Binder design against the transcriptional regulator YhcF

The target was YhcF, a GntR-family DNA-binding transcriptional regulator from Micrococcaceae.

Target sequence: MKSPIPSWLSTSSLQEYAGPPVVQITSAVVDAINRADAASGDRLPPVRKLAEHLGVAVNTVAKAYKRLEDWELVEGRGRGGTVVSTDAFRLRDDVRRMAASLVRAANRAGIRVEELHSMVDAAHERQRDVASSTANGLESNTRSPKMRE

Starting minibinder sequence: MLSEESKEELRRRAKELAERAFETVERRLGVKISEEEKEEMRKHLEEAVETFIETGDYEALFDNLFSKIKNKLSRFFFVVLFSPLLKLLAEVAQ

Predicted structure:
Amino acid sequence: MKSPIPSWLSTSSLQEYAGPPVVQITSAVVDAINRADAASGDRLPPVRKLAEHLGVAVNTVAKAYKRLEDWELVEGRGRGGTVVSTDAFRLRDDVRRMAASLVRAANRAGIRVEELHSMVDAAHERQRDVASSTANGLESNTRSPKMRE
Amino acid sequence: MLSEESKEELRRRAKELAERAFETVERRLGVKISEEEKEEMRKHLEEAVETFIETGDYEALFDNLFSKIKNKLSRFFFVVLFSPLLKLLAEVAQ
Repeated sequence: MKSPIPSWLSTSSLQEYAGPPVVQITSAVVDAINRADAASGDRLPPVRKLAEHLGVAVNTVAKAYKRLEDWELVEGRGRGGTVVSTDAFRLRDDVRRMAASLVRAANRAGIRVEELHSMVDAAHERQRDVASSTANGLESNTRSPKMRE
Repeated sequence: MLSEESKEELRRRAKELAERAFETVERRLGVKISEEEKEEMRKHLEEAVETFIETGDYEALFDNLFSKIKNKLSRFFFVVLFSPLLKLLAEVAQ
């Protein structure tokens, strides 16, 4: 259940970040996630072990981990400790899952794939019409699905 | 605490960081962020920066940013922005 202290949570590494220890710990974890040095499923050190290693109060580490959890970058797993979460970076997978559900619903309704494409194109055009009602870009769309083509 | 020159530098560079973060998010996730969502994120960042200018308090800055993030896209934006923003704050504050 215990994780070793990664080098990016060492005292020397944390001193590179501004602010109090809570901010430094939070920043180091976020930075490691952005660099892919901390990957989905990786365990963070137990709160007490990291606090002992850094020479800071247990509550300081707990507060940093709580912030990361509130940001959905990590998850508490009870006895499994704290684990880096995939949810912050799964937006494309969510879209893929929704598309699979859409295909299944279309199959149940007897909608052929060509018609399904037309339905998606129409939804896309509706979104573009809402977006272009601001002064953002041209008001006419030359790439409209199925209007003249 | 911060000179007026440093406050202006922080505001200007924070806006630049936001624009780079939008590009990074769009590239990494293969999505387009709507202009409405971008403006909301700019506004939240601006408010957090002004809180830091007024207080010098890193915890207040990040607690403020976190309290206004309500969806996965804005959360990812602030995760991408976080480390560059912290480095900027350190540079401006010495």

Every structure and outcome described here was computed, and none was measured.

The first trial was Asp63Gln + Arg75Asn, and predicted binding dropped. Asp63, in the binder's third helix, had formed a salt bridge with target Arg67. Arg75, in the fourth, had formed another with target Glu72 and hydrogen-bonded to the backbone of target Trp71. The variant could not be placed reliably. Losing the long, charged arginine may have mattered, but the swaps were not tested separately. The starting sequence remained the working design.

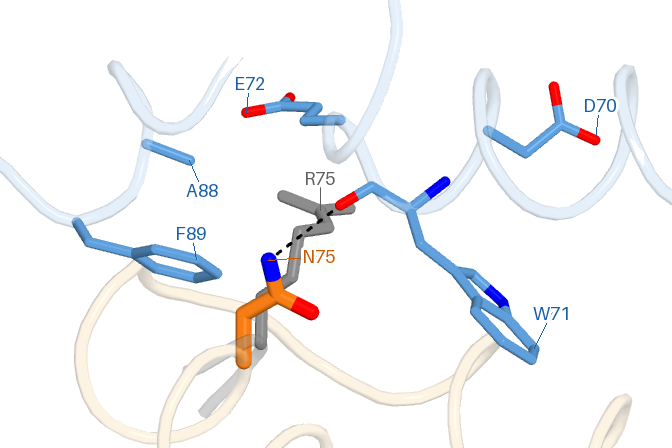
Arg75Asn near target Trp71 and Glu72, with the old side chain in gray, the new one in orange and target residues in blue. These views use one predicted model apiece and draw its polar contacts as dashes; the text counts only contacts that most of the models share.

Leu29Tyr + Phe66Asn was a neutral change in the prediction. In the binder's first helix, residue 29 traded contact with target Leu91 for target Phe89. Asn66 still lay against target Trp71, suggesting that this contact did not need an aromatic ring. Binder Lys72 lost its salt bridge to target Asp94. Neither swap was kept.

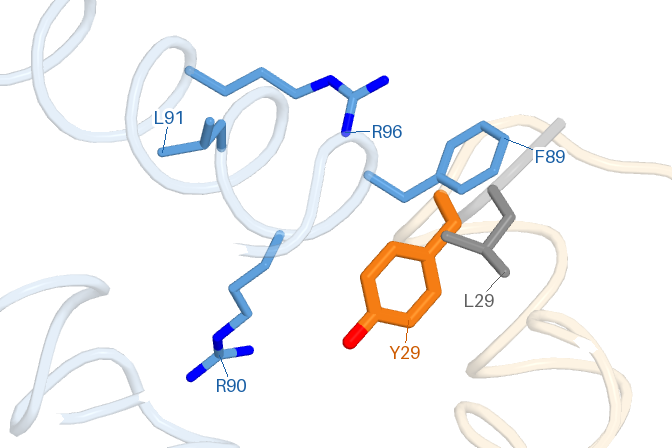
Leu29Tyr beside target Phe89 and Leu91.

When Lys72Leu + Leu86Ile was modeled, the complex was about as stable as before. Binder residue 72 exchanged its salt bridge with target Asp94 for a nonpolar contact with target Leu91. Farther along the fourth helix, leucine had rested against target Tyr17, Ala18 and Val23, whereas isoleucine only grazed Ala18, Val23 and Ser27. The changes may have been minor or may have offset each other. The working design stood.

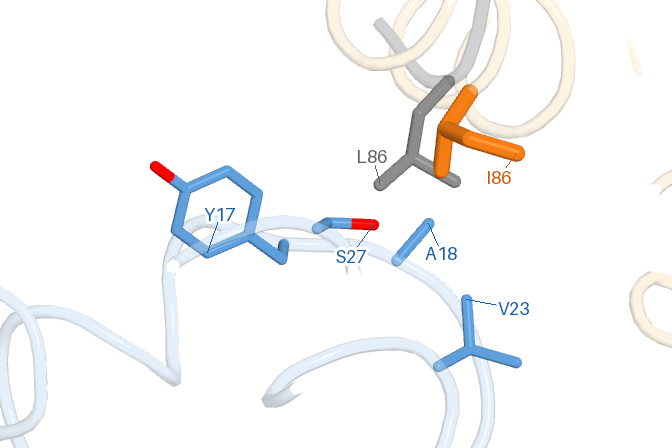
Leu86Ile among target Tyr17, Ala18, Val23 and Ser27.

With Asp63Trp + Phe76Ser + Val79Leu, predicted binding stayed level. Trp63 lay against target Arg67 in place of the salt bridge, and Ser76 still reached target Phe89. Leu79 kept target Leu73 and gained Trp71, but lost Val30 and a backbone hydrogen bond to Asn34 as the binder shifted. The Asp63 salt bridge thus looked dispensable, pointing to Arg75 as the likelier cause of the first trial's drop. These swaps were set aside.

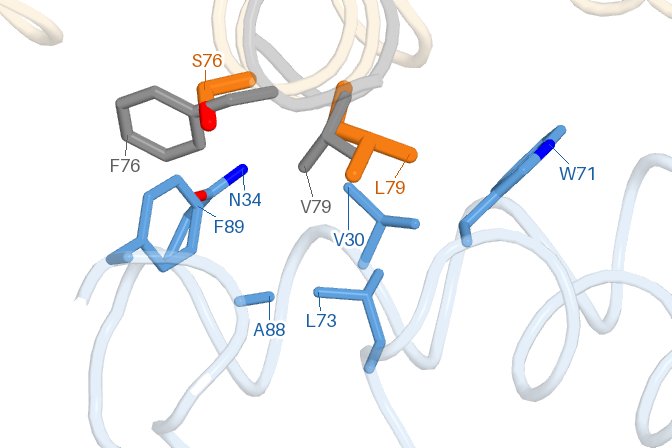
Val79Leu and Phe76Ser with target Val30, Asn34, Trp71, Leu73 and Phe89.

For Phe66Tyr + Phe76Met, the computed result was neutral. The tyrosine stayed on target Trp71 and added a hydrogen bond to the backbone of target Asp70, while methionine preserved the contact with target Phe89. The binder moved, bringing its Phe78 onto Trp71 but parting its Glu59 from target Lys63. With no net gain, the working design was unchanged.

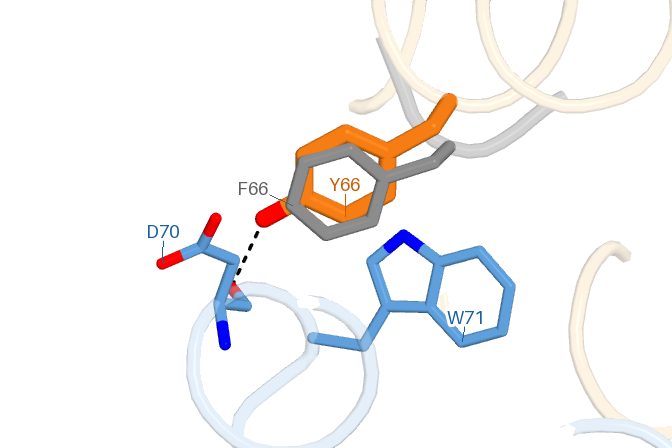
Phe66Tyr next to target Asp70 and Trp71.

Modeling Arg28Pro + Glu59Lys + Ser83Ala destabilized the complex severely and left no trustworthy arrangement of the chains. Binder Glu59 had formed salt bridges with target Lys63 and Arg67, so a lysine there would probably be repelled. Proline could have disrupted the first helix, where Arg28 had only brushed target Asn34, and alanine removed Ser83's hydrogen bond to target Asp31. The causes could not be separated, and the variant was discarded.

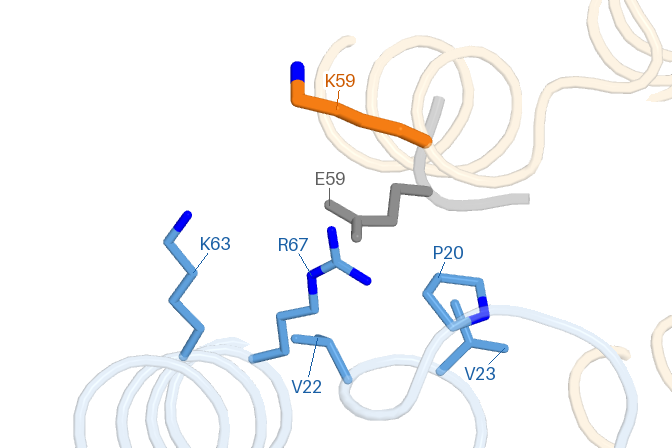
Glu59Lys near target Pro20, Lys63 and Arg67.

Predicted binding held steady with Asn64Ala + Phe66Ala + Leu86Phe. Binder residue 64 had no lasting target contact in either form, and even alanine at 66 still met target Trp71. In a shifted pose, Phe86 lay against target Val23 and made a backbone-to-backbone hydrogen bond with target Ala18, in place of leucine's contacts with Tyr17 and Ala18. None of the swaps was carried forward.

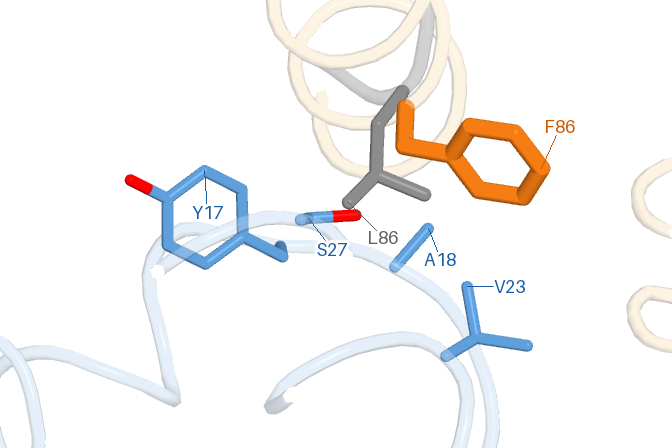
Leu86Phe with target Tyr17, Ala18, Val23 and Ser27.

Ser74Gln + Ser83Gly + Leu86Phe was a predicted improvement. Binder residue 74 stayed clear of the target, and Gly83 gave up serine's hydrogen bond to target Asp31. Phe86 again met target Val23 and bonded to Ala18 through its backbone. As the pose moved, binder Arg28 gained a hydrogen bond to the backbone of target Asn34 and binder Lys87 a salt bridge to target Glu16, though binder Leu29 left target Leu91. Since Phe86 had just appeared in a neutral variant, the gain may have come from the combination, perhaps with glycine making room for the shift. This became the working design.

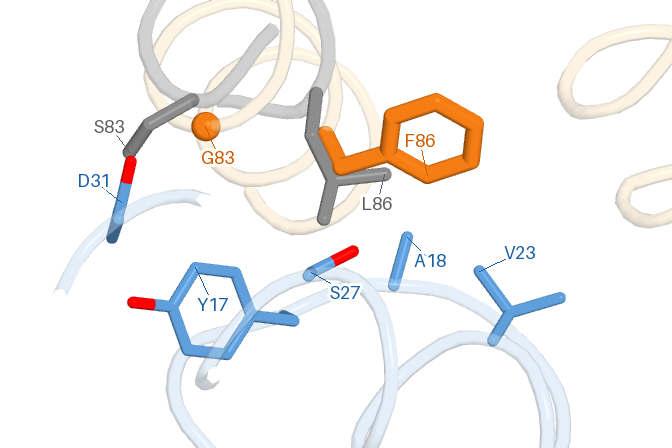
Leu86Phe and Ser83Gly near target Tyr17, Ala18, Val23 and Asp31.

When Arg28Leu + Lys87Pro was modeled, the complex was strongly destabilized, and the binder's position became uncertain. Leucine could not reproduce Arg28's hydrogen bonds to target Asn34. Proline removed the charge that had paired with target Glu16 and probably strained the fourth helix. Either swap could have been responsible, and both were rejected.

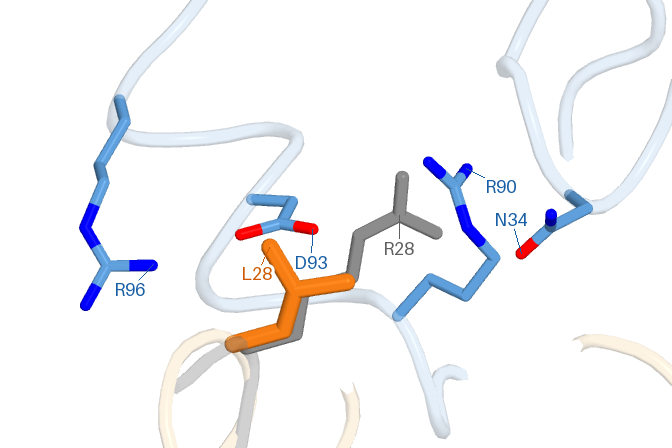
Arg28Leu, with the variant laid onto the earlier design's pose, near target Asn34 and Arg90.

Given Arg28Tyr + Phe82His + Leu89Pro, predicted binding fell sharply, with no dependable placement of the binder. Arg28's hydrogen bonds to target Asn34 were again at stake. Binder Phe82 had covered target Ser27 and Val30, a spot that might suit polar histidine poorly. Binder Leu89 had hardly reached target Ala18, so any harm from that proline more likely came through the helix itself. The working design was retained.

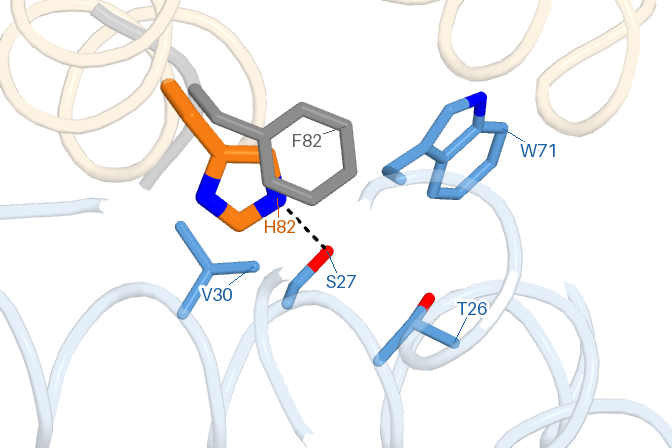
Phe82His facing target Thr26, Ser27, Val30 and Trp71.

The computed outcome of Glu37Ile + Phe62Gln was a large improvement. Residue 37, in the binder's second helix, made no persistent target contact before or after. In the third helix, Phe62 had rested on target Thr26 and Trp71. Glutamine kept Trp71, added Val23, and hydrogen-bonded to Thr26, Ser27, Arg67 and the Val23 backbone. Its amide can both donate and accept hydrogen bonds, so it plausibly satisfied polar groups that a phenyl ring could not, although the swap was not isolated. Binder Leu29 also regained target Leu91, and binder Phe66 reached target Leu73. Both swaps entered the working design.

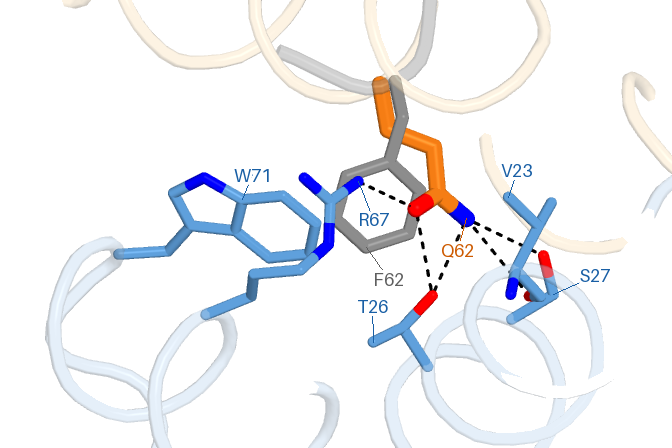
Phe62Gln, with the old binder laid onto the new pose, among target Val23, Thr26, Ser27, Arg67 and Trp71.

In the model of Arg28Leu + Phe86Leu, the complex was much less stable. Leu28 lost the hydrogen bonds to target Asn34 and only skimmed target Arg92. Leu86 kept target Ser27 but lost Tyr17, Val23 and the backbone bond to Ala18. The binder shifted, and its Phe66 and Phe82 lost target Leu73 and Trp71, respectively. Residues 28 and 86 may together have held the newer pose in place. Neither swap was adopted.

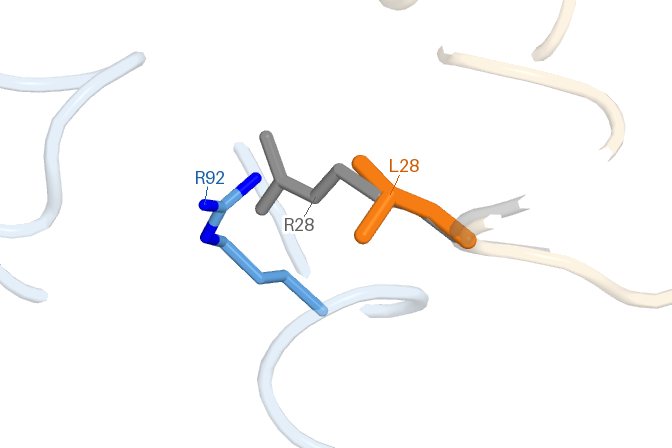
Arg28Leu, with the old binder laid onto the new pose, near target Arg92.

With Phe66Ala + Phe82Leu, predicted binding rose. Ala66 kept target Trp71 but lost Leu73, and Leu82 kept target Val30 but lost Ser27 and Trp71. The pose shifted, and binder Phe78 settled against Trp71. The shorter contact lists did not by themselves explain the gain, though removing bulky rings may have eased crowding around the tryptophan. Ala66 had earlier appeared in a neutral variant, but in a different background, so neither swap could take sole credit. The pair joined the working design.

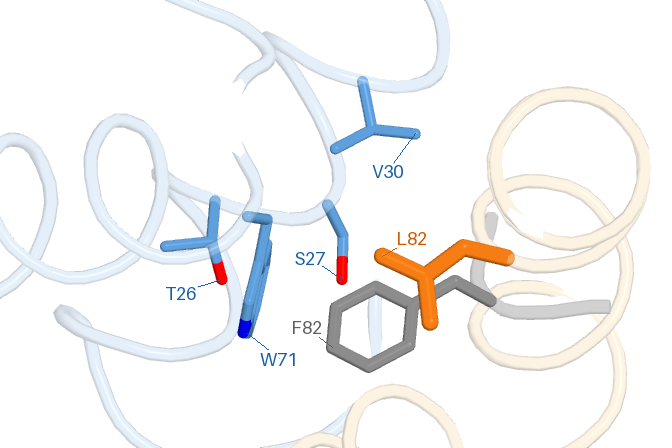
Phe82Leu with target Thr26, Ser27, Val30 and Trp71.

Tyr58Asn + Phe76Asn + Phe86Asp was a major predicted setback. Binder Tyr58 had spanned target Ala18, Gly19, Pro20 and Val23, whereas asparagine reached only Gly19 and Val23. Asp86 still met target Tyr17 and hydrogen-bonded to the Ala18 backbone, but lost Val23. Residue 76 went from no stable contact to a glancing one with target Phe89. Binder Glu59 also lost its salt bridge to target Arg67, and binder Gln62 its bond to the Val23 backbone. Small polar side chains probably covered this largely nonpolar patch poorly. The variant was dropped.

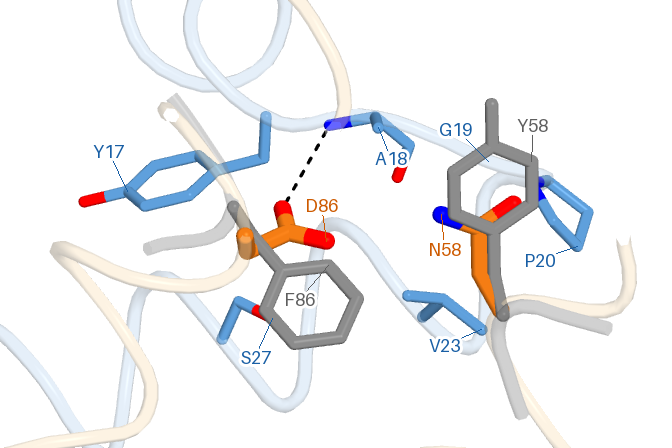
Phe86Asp and Tyr58Asn along target Tyr17, Ala18, Gly19, Pro20 and Val23.

When Gln62Phe + Val79Ile was modeled, the complex was greatly destabilized. Phe62 again rested on target Thr26 and Trp71, without glutamine's hydrogen bonds, and binder Tyr58 lost target Val23. Ile79 kept valine's contacts with target Val30, Asn34 and Leu73 and added Phe89. Because residue 79 lost nothing, this reversal strengthened the inference that Gln62 had driven the earlier gain. The working design stayed as it was.

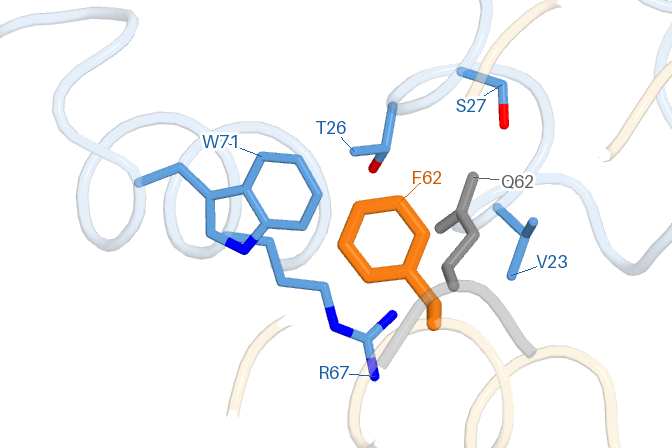
Gln62Phe among target Val23, Thr26, Ser27, Arg67 and Trp71.

Given Arg28Val + Tyr58Phe + Gln62Tyr, predicted binding dropped steeply, and no credible pose emerged. Valine could not make Arg28's hydrogen bonds to target Asn34, and tyrosine was unlikely to reproduce Gln62's network around target Thr26, Ser27 and Arg67. Phe58 differed only by a missing hydroxyl, but its effect could not be distinguished. None was kept.

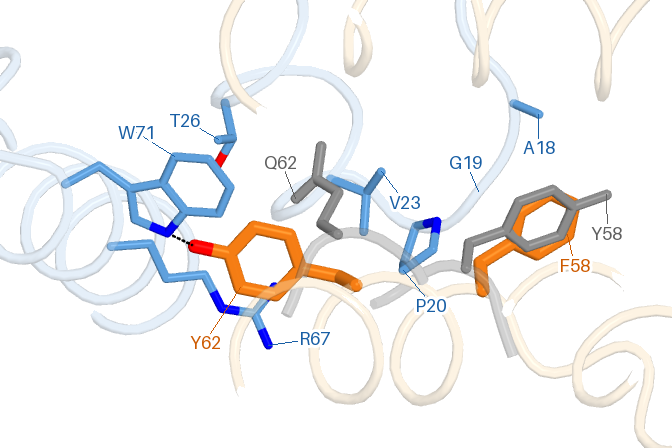
Gln62Tyr and Tyr58Phe near target Pro20, Val23, Thr26, Arg67 and Trp71.

Leu29Val + Lys72Ile + Phe76His came out neutral in the prediction. The shorter Val29 lost target Leu91, while Ile72 picked it up, where lysine had merely grazed target Asp87. His76 gained contact with target Phe89, and binder Arg75 no longer lay snugly against target Glu72. As in earlier trials, the binder's contacts around target Phe89 and Leu91 seemed interchangeable. The swaps were not retained.

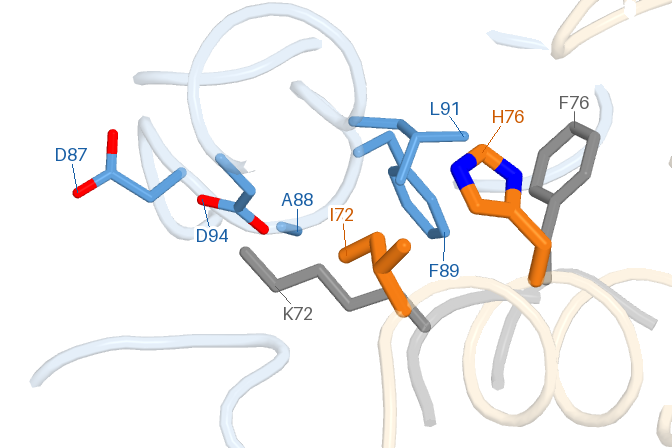
Lys72Ile and Phe76His near target Asp87, Phe89 and Leu91.

Modeling Lys72Arg + Ala90Gln left the complex's stability essentially unaffected. Arg72 made only light contacts with target Asp87, Ala88, Leu91 and Asp94. Gln90, late in the fourth helix, kept alanine's contacts with target Tyr17 and Ala18, added Glu16, and hydrogen-bonded to the backbone of Gln15. These additions brought no clear gain, perhaps because they lay at the edge of the interface. The working design was unchanged.

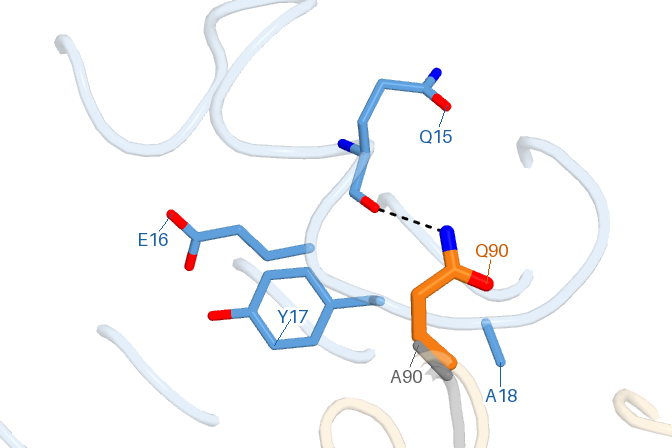
Ala90Gln beside target Gln15, Glu16, Tyr17 and Ala18.

The best design overall was therefore the one completed in the thirteenth trial, carrying Glu37Ile + Phe62Gln + Phe66Ala + Ser74Gln + Phe82Leu + Ser83Gly + Leu86Phe. It was predicted to bind far better than the start, with a confidently modeled interface.

Final sequence: MLSEESKEELRRRAKELAERAFETVERRLGVKISEEIKEEMRKHLEEAVETFIETGDYEALQDNLASKIKNKLQRFFFVVLLGPLFKLLAEVAQ

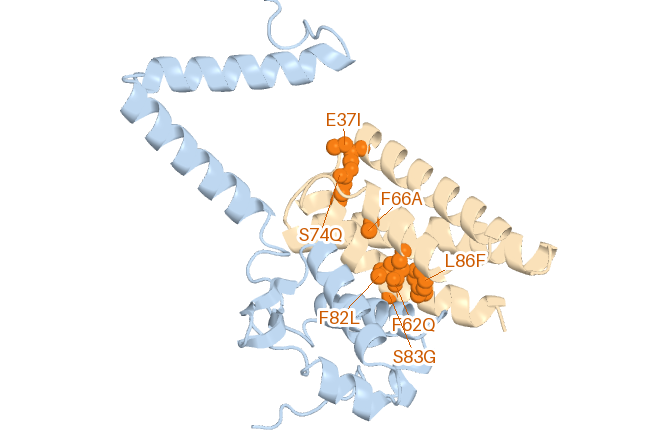
The whole final complex, with the target in pale blue, the binder in pale orange and side chains that differ from the start as orange spheres.

Against this target, the predictions most clearly favored glutamine at binder position 62, hydrogen-bonding to target Thr26, Ser27, Arg67 and the Val23 backbone. They favored aromatic residues at binder positions 58 and 86 over the target's Tyr17 to Val23 stretch, and modest nonpolar side chains at 66, 79 and 82 against target Trp71, Leu73 and Val30, with binder Phe78 on the tryptophan and glycine at 83. The preferred polar contacts joined binder Arg28 to target Asn34, binder Glu59 to target Lys63 and Arg67, binder Arg75 to target Glu72 and the Trp71 backbone, and binder Lys87 to target Glu16 and Asp31. Binder positions 29, 72 and 76 appeared tolerant.

Since every swap was tested alongside others, these preferences remain inferences. The predictions argued for avoiding prolines within the binder's helices, a positive charge at 59, aromatic rings at 62, small polar residues at 58 and 86, and loss of the arginines at 28 and 75.